The target was a YigZ family protein from Mycoplasma.

Target sequence: MFELIIKKSTFIAFAYEVTSKSQVSEINQELWKLHPKAKHICYAYLIFENGRLEEKGDDNSEPKGSAGIPLLNLLKIQKRQNIAVFVIRYFGGILLGKNKLPGAYIKTASGALKILDNKL

Starting nanobody, numbered sequentially along the chain: QVQLQESGGGLVQAGGSLRLSCAASGGTSSIKNMAWFRQAPGKAREFAAGIIIILGQTDYEDSVKGRFTISRDNAKNTMYLQMNSLKPEDTAVYYCAATTTFLLEPKIGYDSFKYWGKGTQVTVSS

Structure prediction before any mutation:
Amino acid sequence: MFELIIKKSTFIAFAYEVTSKSQVSEINQELWKLHPKAKHICYAYLIFENGRLEEKGDDNSEPKGSAGIPLLNLLKIQKRQNIAVFVIRYFGGILLGKNKLPGAYIKTASGALKILDNKL
Amino acid sequence: QVQLQESGGGLVQAGGSLRLSCAASGGTSSIKNMAWFRQAPGKAREFAAGIIIILGQTDYEDSVKGRFTISRDNAKNTMYLQMNSLKPEDTAVYYCAATTTFLLEPKIGYDSFKYWGKGTQVTVSS
Repeated sequence: MFELIIKKSTFIAFAYEVTSKSQVSEINQELWKLHPKAKHICYAYLIFENGRLEEKGDDNSEPKGSAGIPLLNLLKIQKRQNIAVFVIRYFGGILLGKNKLPGAYIKTASGALKILDNKL
Repeated sequence: QVQLQESGGGLVQAGGSLRLSCAASGGTSSIKNMAWFRQAPGKAREFAAGIIIILGQTDYEDSVKGRFTISRDNAKNTMYLQMNSLKPEDTAVYYCAATTTFLLEPKIGYDSFKYWGKGTQVTVSS
């Protein structure tokens, strides 16, 4: 996991090797059980499953295009395969603004992806 | 109730190999993480190897990396520990552990595991 604090909001990222959308769905459900007071849990994945490339960026309840899509683009730019990245946000009382959110999510997810790379 | 039973322990000469098994029963579909812990005489129970069930992602204590391999057979609800290049310091009681809580990482401390086997003795002679 990788954690950043930005404008008193806490961002916590996890990255996993995955082979199916069902694994991503289960991880998402388990993260909400562990972090029931999180403001948002956003994620993205790139998975080769059943002969097809499946991709998704999920903004959760963040502004559209401000979290999940940036995370998906990060995975694509890094040429990742069979990877999911999750970012949990706790709101800290200071608004980041719509233009700052993508950077916060990307920076936190990049940290988690580097940690995953060191384990592989 | 999840129940765990270890087998495959015994006496082996240094440099040898041994394969431990942990058969799981009772609510096994709810298991999220499994691990092997070991306890040498006079020492605390220590993490050896762990696995996240849904992902198959594994991790190891540094002293066993490259020598030990954890794996799982989903069809048999059985976890294995393949131990190669055994050393006298590997002598311990080996415990299978499981939890129904998703632990986020395969390498996690003793207190996070709810279900335990009774252990199997591994003795490595010089």

All structures and outcomes here were computed by a structure prediction model rather than measured, and real binding may differ.

## K32R, F102H, L104D

Binder K32, in CDR1, formed salt bridges with the target's E26 and E30. In CDR3, F102 rested on target I27 and E30, while L104 lay against F14 and L34 and hydrogen-bonded to Y16 through its backbone. With the three swaps, computed binding went down sharply, and the mutant could not be placed reliably. Arginine kept the positive charge, so the likelier cause was putting polar histidine and charged aspartate on a largely hydrophobic surface.

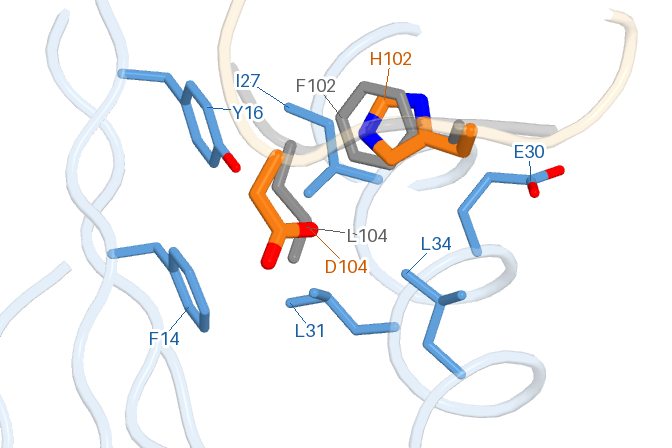
L104D and F102H laid onto the parent's pose near target F14, Y16, I27 and L34, with old side chains gray, new ones orange and target residues blue. Throughout, dashed lines are the polar contacts of just the one model drawn; the description keeps to bonds found in a majority of the models.

## L55F, F102Y, L104Y

Binder L55, in CDR2, touched target Y16, Q23 and I27, near the patch covered by F102 and L104. The predicted effect was strongly negative, leaving no trustworthy binding mode. Each swap added bulk, and the tyrosines added hydroxyls, which together may have been more than the surface could accommodate.

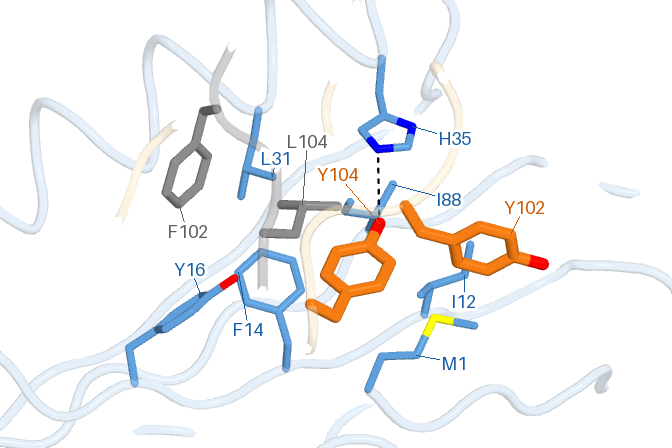
L104Y and F102Y with target F14, Y16, L31 and H35.

## I54Y, F102V, L104V

Binder I54 leaned on the target's helix at Q23 and E26, with a backbone hydrogen bond to Q23. It was enlarged, while the hydrophobic CDR3 contacts F102 and L104 were shortened. Computed binding went far down, and the docking became uncertain. The valines may have fallen short of the target, or the tyrosine may have crowded the helix.

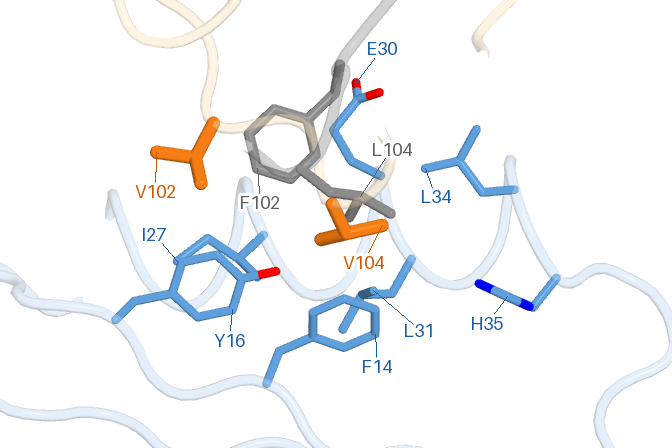
L104V and F102V with target F14, Y16, I27 and L34.

## I54V, T101N, F102L

These swaps trimmed binder I54 and F102, both seated on the target's helix, and replaced T101, which only grazed target L34. The mutant had a large negative predicted effect and no dependable pose. Positions 54 and 102 stayed hydrophobic, hinting that size and shape mattered too, although T101N could have contributed.

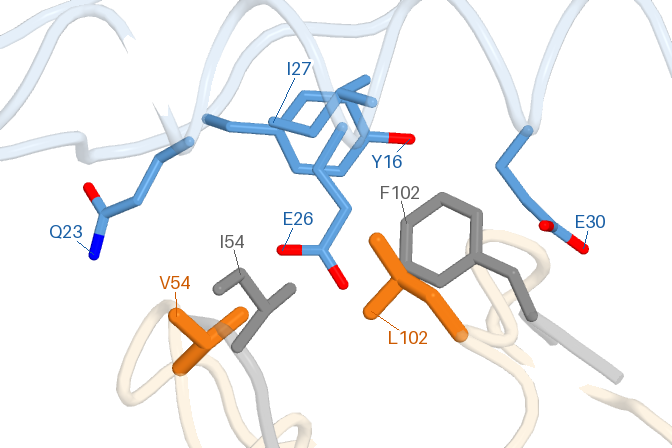
F102L and I54V with target Y16, Q23, E26, I27 and E30.

## K32Y, I54Q, L104M

Binder K32 had paired with target E26 and E30, I54 had met Q23 and E26, and L104 had covered F14 and L34. Computed binding dropped steeply, with no convincing complex. Losing the lysine's charge, making position 54 polar and putting a more flexible chain at 104 were all plausible costs that this mutant could not separate.

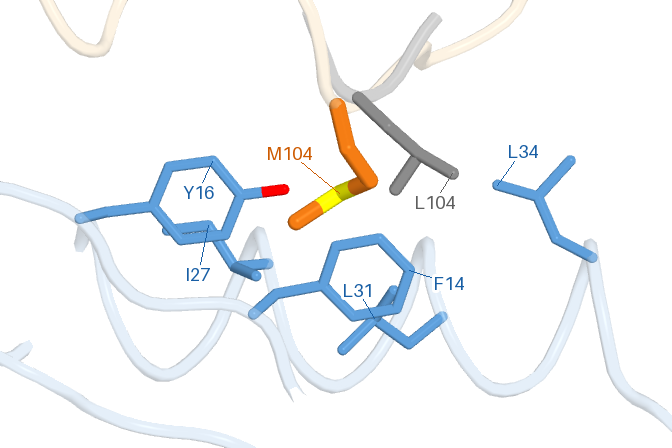
L104M laid onto the parent's pose near target F14, Y16, L31 and L34.

## I53V, I54L, L55I

In the binder's CDR2, I53 had no lasting target contact, I54 touched Q23 and E26, and L55 touched Y16, Q23 and I27. Computed binding went up, and this mutant became the parent sequence.

L54 kept the old contacts, including the backbone bond to Q23. I55 retained Y16 and Q23 but lost I27, and V53 still made no steady contact. Elsewhere, binder Q57 gained a hydrogen bond to the backbone of target E17, F102 reached Y16, and K32 lost its bridge to E26. Reshaping the hydrophobic side chains probably let the loop settle better, though no single swap could be credited.

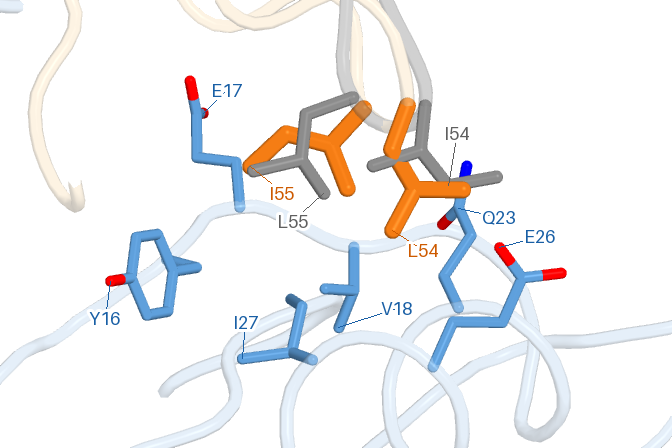
L55I and I54L with target Y16, Q23, E26 and I27.

## T101D

Binder T101 only brushed target L34. With aspartate there, computed binding was essentially unchanged, and the parent sequence was kept. D101 made no steady contact, suggesting that this position was peripheral enough to leave a charge in solvent.

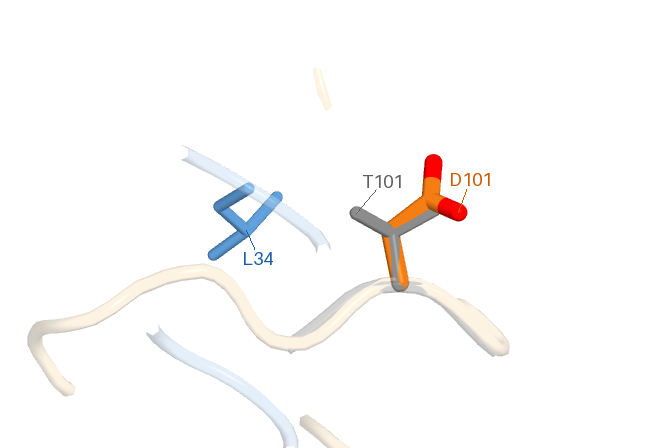
T101D beside target L34.

## E105S

Binder E105, in CDR3, formed a salt bridge with target K119 and a hydrogen bond to the backbone of M1. The predicted effect of serine was negative. S105 lost both interactions and only skimmed K119, while binder F102 lost contact with Y16. The short, neutral side chain presumably lacked the reach to hold this edge of the site.

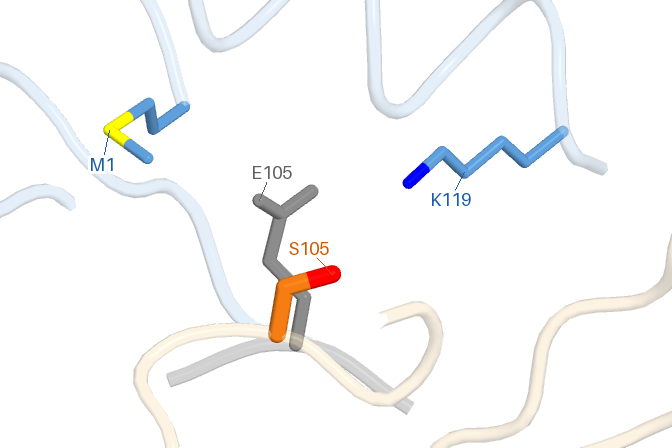
E105S with target M1 and K119.

## Q57W, F102M, L104E

Binder Q57 lay on target Y16 and bonded to the E17 backbone. F102 covered Y16, I27 and E30, and L104 covered F14 and L34. Computed binding went down heavily, and no reliable pose emerged. A glutamate against hydrophobic residues was a likely cause, as with the earlier aspartate, but the bulky tryptophan and the loss of the ring at 102 were also suspects.

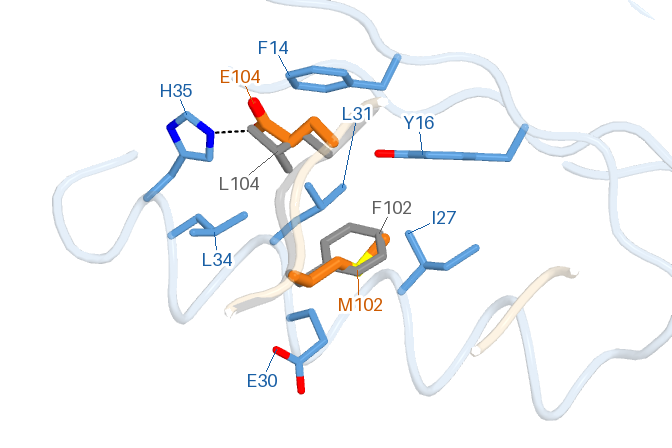
L104E and F102M with target F14, Y16, I27 and L34.

## G56N, Q57S, I108M

Of these binder residues, only Q57 engaged the target steadily, at Y16 and E17; G56 in CDR2 and I108 in CDR3 did not. The predicted effect was positive, and all three swaps entered the parent sequence.

None of the new residues made a lasting contact. Binder I52 also lost its contact with target Y16, and E105 its salt bridge to K119. The contacts therefore did not explain the gain, which may have come from a change in loop conformation.

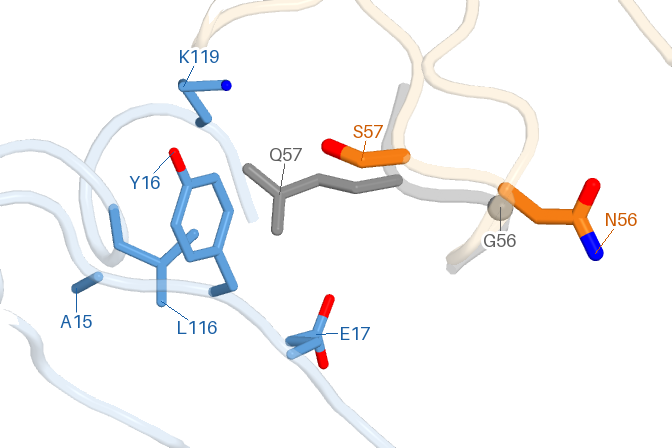
Q57S and G56N near target A15, Y16 and E17.

## F102Y

In the new parent sequence, binder F102 spanned target Y16, I27, E30 and L34. Adding a hydroxyl to its ring sent computed binding down. Y102 kept I27 and E30 but lost Y16 and L34, and the return of binder E105's bridge to K119 did not compensate. The polar tip probably kept the ring from seating fully on this mostly nonpolar patch.

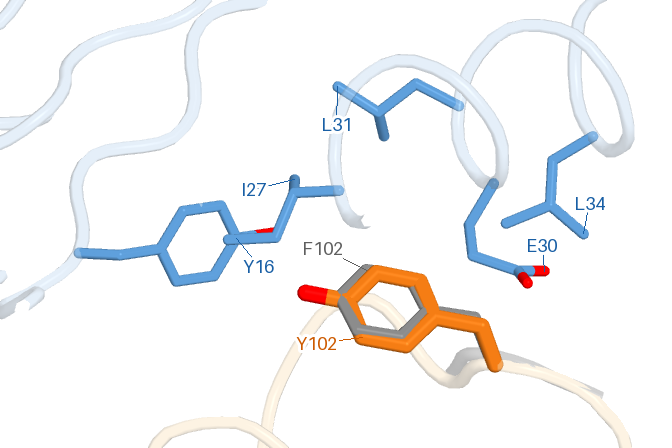
F102Y with target Y16, I27, E30, L31 and L34.

## V53I, L54I, I55L

These swaps restored the binder's original residues at 53 to 55. V53 had no steady contact, L54 touched target Q23, E26 and I27, and I55 touched Y16 and Q23. The predicted effect was negative.

I54 kept the backbone bond to Q23 but packed only against E26. L55 picked up I27, I53 stayed clear of the target, and E105 regained K119. Leucine at 54 may have fitted the helix better, but the comparison supported only the three residues as a set.

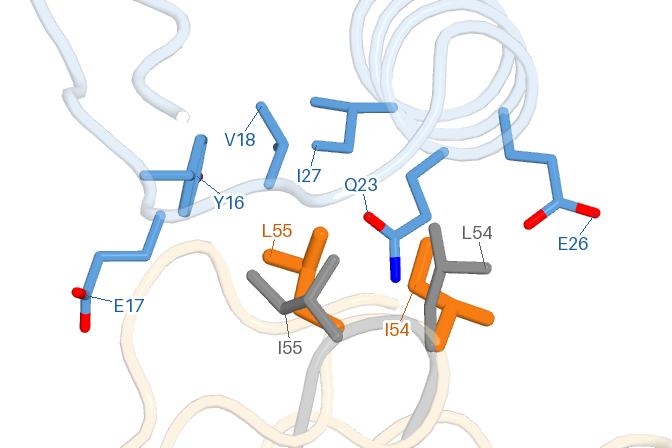
I55L and L54I with target Y16, Q23, E26 and I27.

## L104P

Binder L104 sat against target F14 and L34, with its backbone hydrogen-bonded to Y16. Computed binding went up greatly with proline, which was carried into the parent sequence.

P104 preserved all those contacts. Proline has no amide hydrogen, so its bond to Y16 presumably used the carbonyl oxygen. Binder E105 gained packing against F14, while F102 lost Y16. The ring likely held CDR3 in a shape suited to the site while still offering a compact nonpolar surface. Valine could not have constrained the backbone in this way.

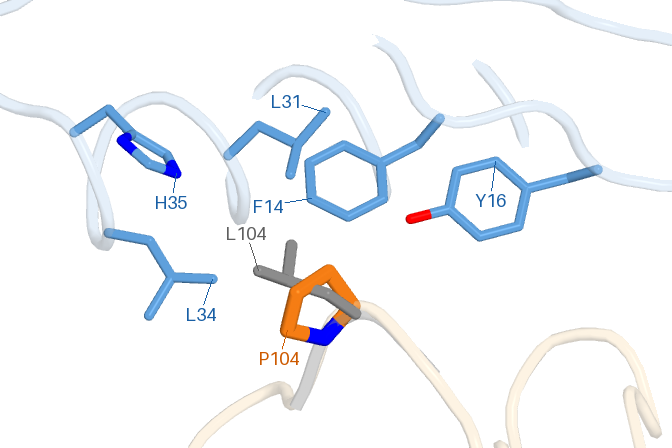
L104P with target F14, Y16, L31, L34 and H35.

## D59G, E105P, P106R

Binder D59, in CDR2, rested against target K119, which P106 touched only lightly. E105 packed against M1 and F14 and bonded to the M1 backbone. The predicted effect was severely negative, and the binder's position became uncertain. The swaps removed acidic groups near K119, added a positive charge there and shifted a proline, so either repulsion or a distorted CDR3 could have been responsible.

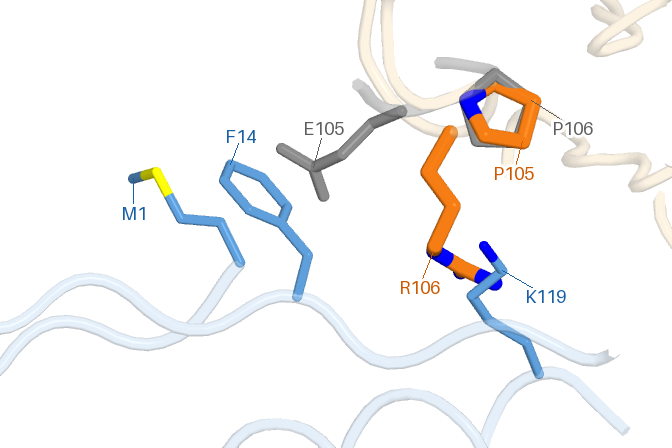
E105P and P106R laid onto the parent's pose near target M1, F14 and K119.

## L54P, F102I, E105Y

Binder L54 met the target's helix at Q23, E26 and I27, F102 met it at I27 and E30, and E105 held M1 and F14. Down went computed binding, by a wide margin, with no credible pose. Proline may have bent CDR2 away from Q23, while the other swaps gave up the flat ring at 102 and the carboxylate at 105.

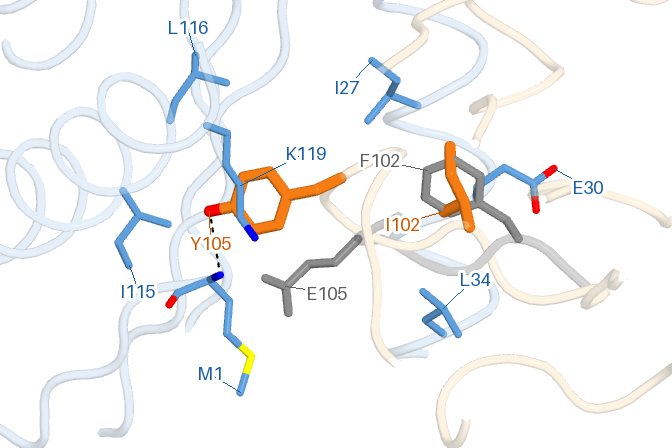
E105Y and F102I with target M1, I27, E30, L34 and K119.

## K32R, I55T, F102L

Binder K32 paired with target E30, I55 now touched I27 as well as Y16 and Q23, and F102 lay on I27 and E30. This mutant's predicted effect was strongly negative, and its orientation was unresolved. Threonine and leucine probably covered the area around I27 less well, and the cost of arginine alone remained unknown.

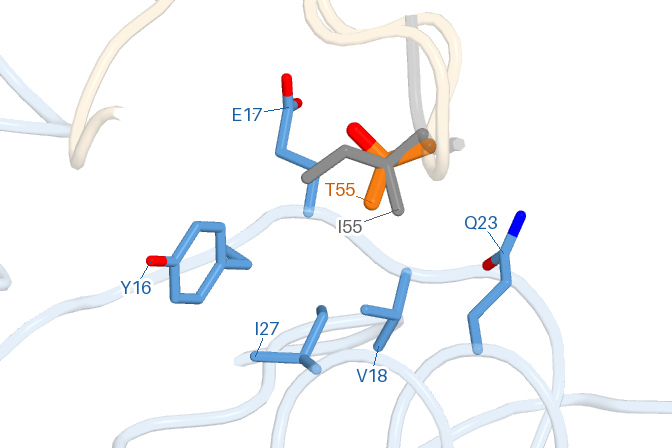
I55T with target Y16, V18, Q23 and I27.

## K32H, I55Q, F102K

The same binder positions were changed: K32 opposite target E30, and I55 and F102 around I27. Computed binding went down drastically, without a well-defined complex. Histidine, mostly neutral, would be a weak partner for E30. Lysine at 102 might have reached that glutamate, but it and glutamine would have brought polar groups onto a hydrophobic patch.

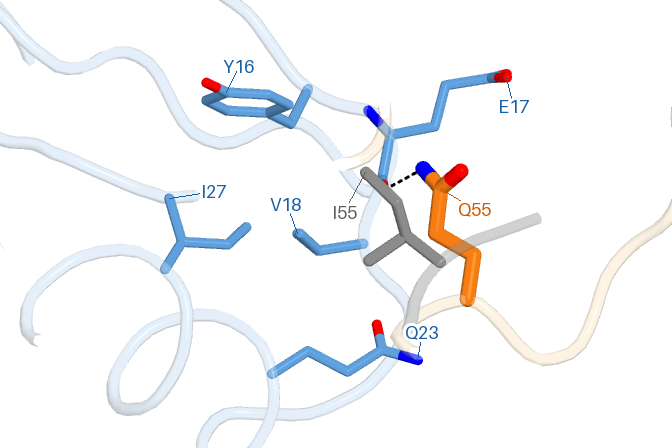
I55Q with target Y16, V18, Q23 and I27.

## What the predictions favored

The best design was the L104P mutant, which also carried I53V, I54L, L55I, G56N, Q57S and I108M. Its computed binding was far above that of the starting nanobody, and its interface was predicted with confidence.

Final sequence: QVQLQESGGGLVQAGGSLRLSCAASGGTSSIKNMAWFRQAPGKAREFAAGIIVLINSTDYEDSVKGRFTISRDNAKNTMYLQMNSLKPEDTAVYYCAATTTFLPEPKMGYDSFKYWGKGTQVTVSS

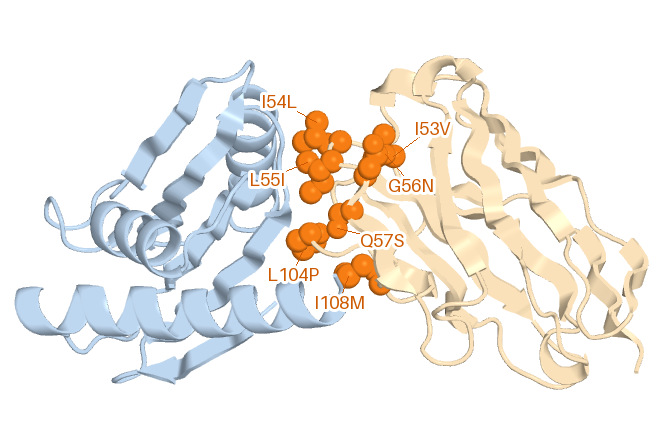
The final complex, with the target pale blue, the binder pale orange and side chains that differ from the start as orange spheres.

The predictions favored closely fitted nonpolar side chains over the target's F14, Y16, I27 and L34. In CDR3, this meant proline at binder position 104, covering F14 and L34 with a backbone bond to Y16, and phenylalanine at 102, over I27 and E30. Every mutant that replaced F102 had lower computed binding, though only tyrosine was tested alone. In CDR2, the preferred set was V53, L54 and I55, with L54 bonding to Q23 through its backbone and both L54 and I55 touching I27.

Around that core, the favored binder kept K32 opposite target E30 and D59 against K119, although neither was tested alone. A long acidic side chain at 105, able to reach the M1 backbone, was preferred to serine, while its salt bridge to K119 appeared dispensable. Position 101 tolerated aspartate, and N56, S57 and M108 helped as a group without steady target contacts.

The predictions argued against a hydroxyl on the ring at 102 and against shortening E105. Less certainly, since these swaps came in combinations, they also disfavored charged, polar or bulkier residues at 54, 55 and 104, smaller or charged ones at 102, and changing several core contacts in different loops at once.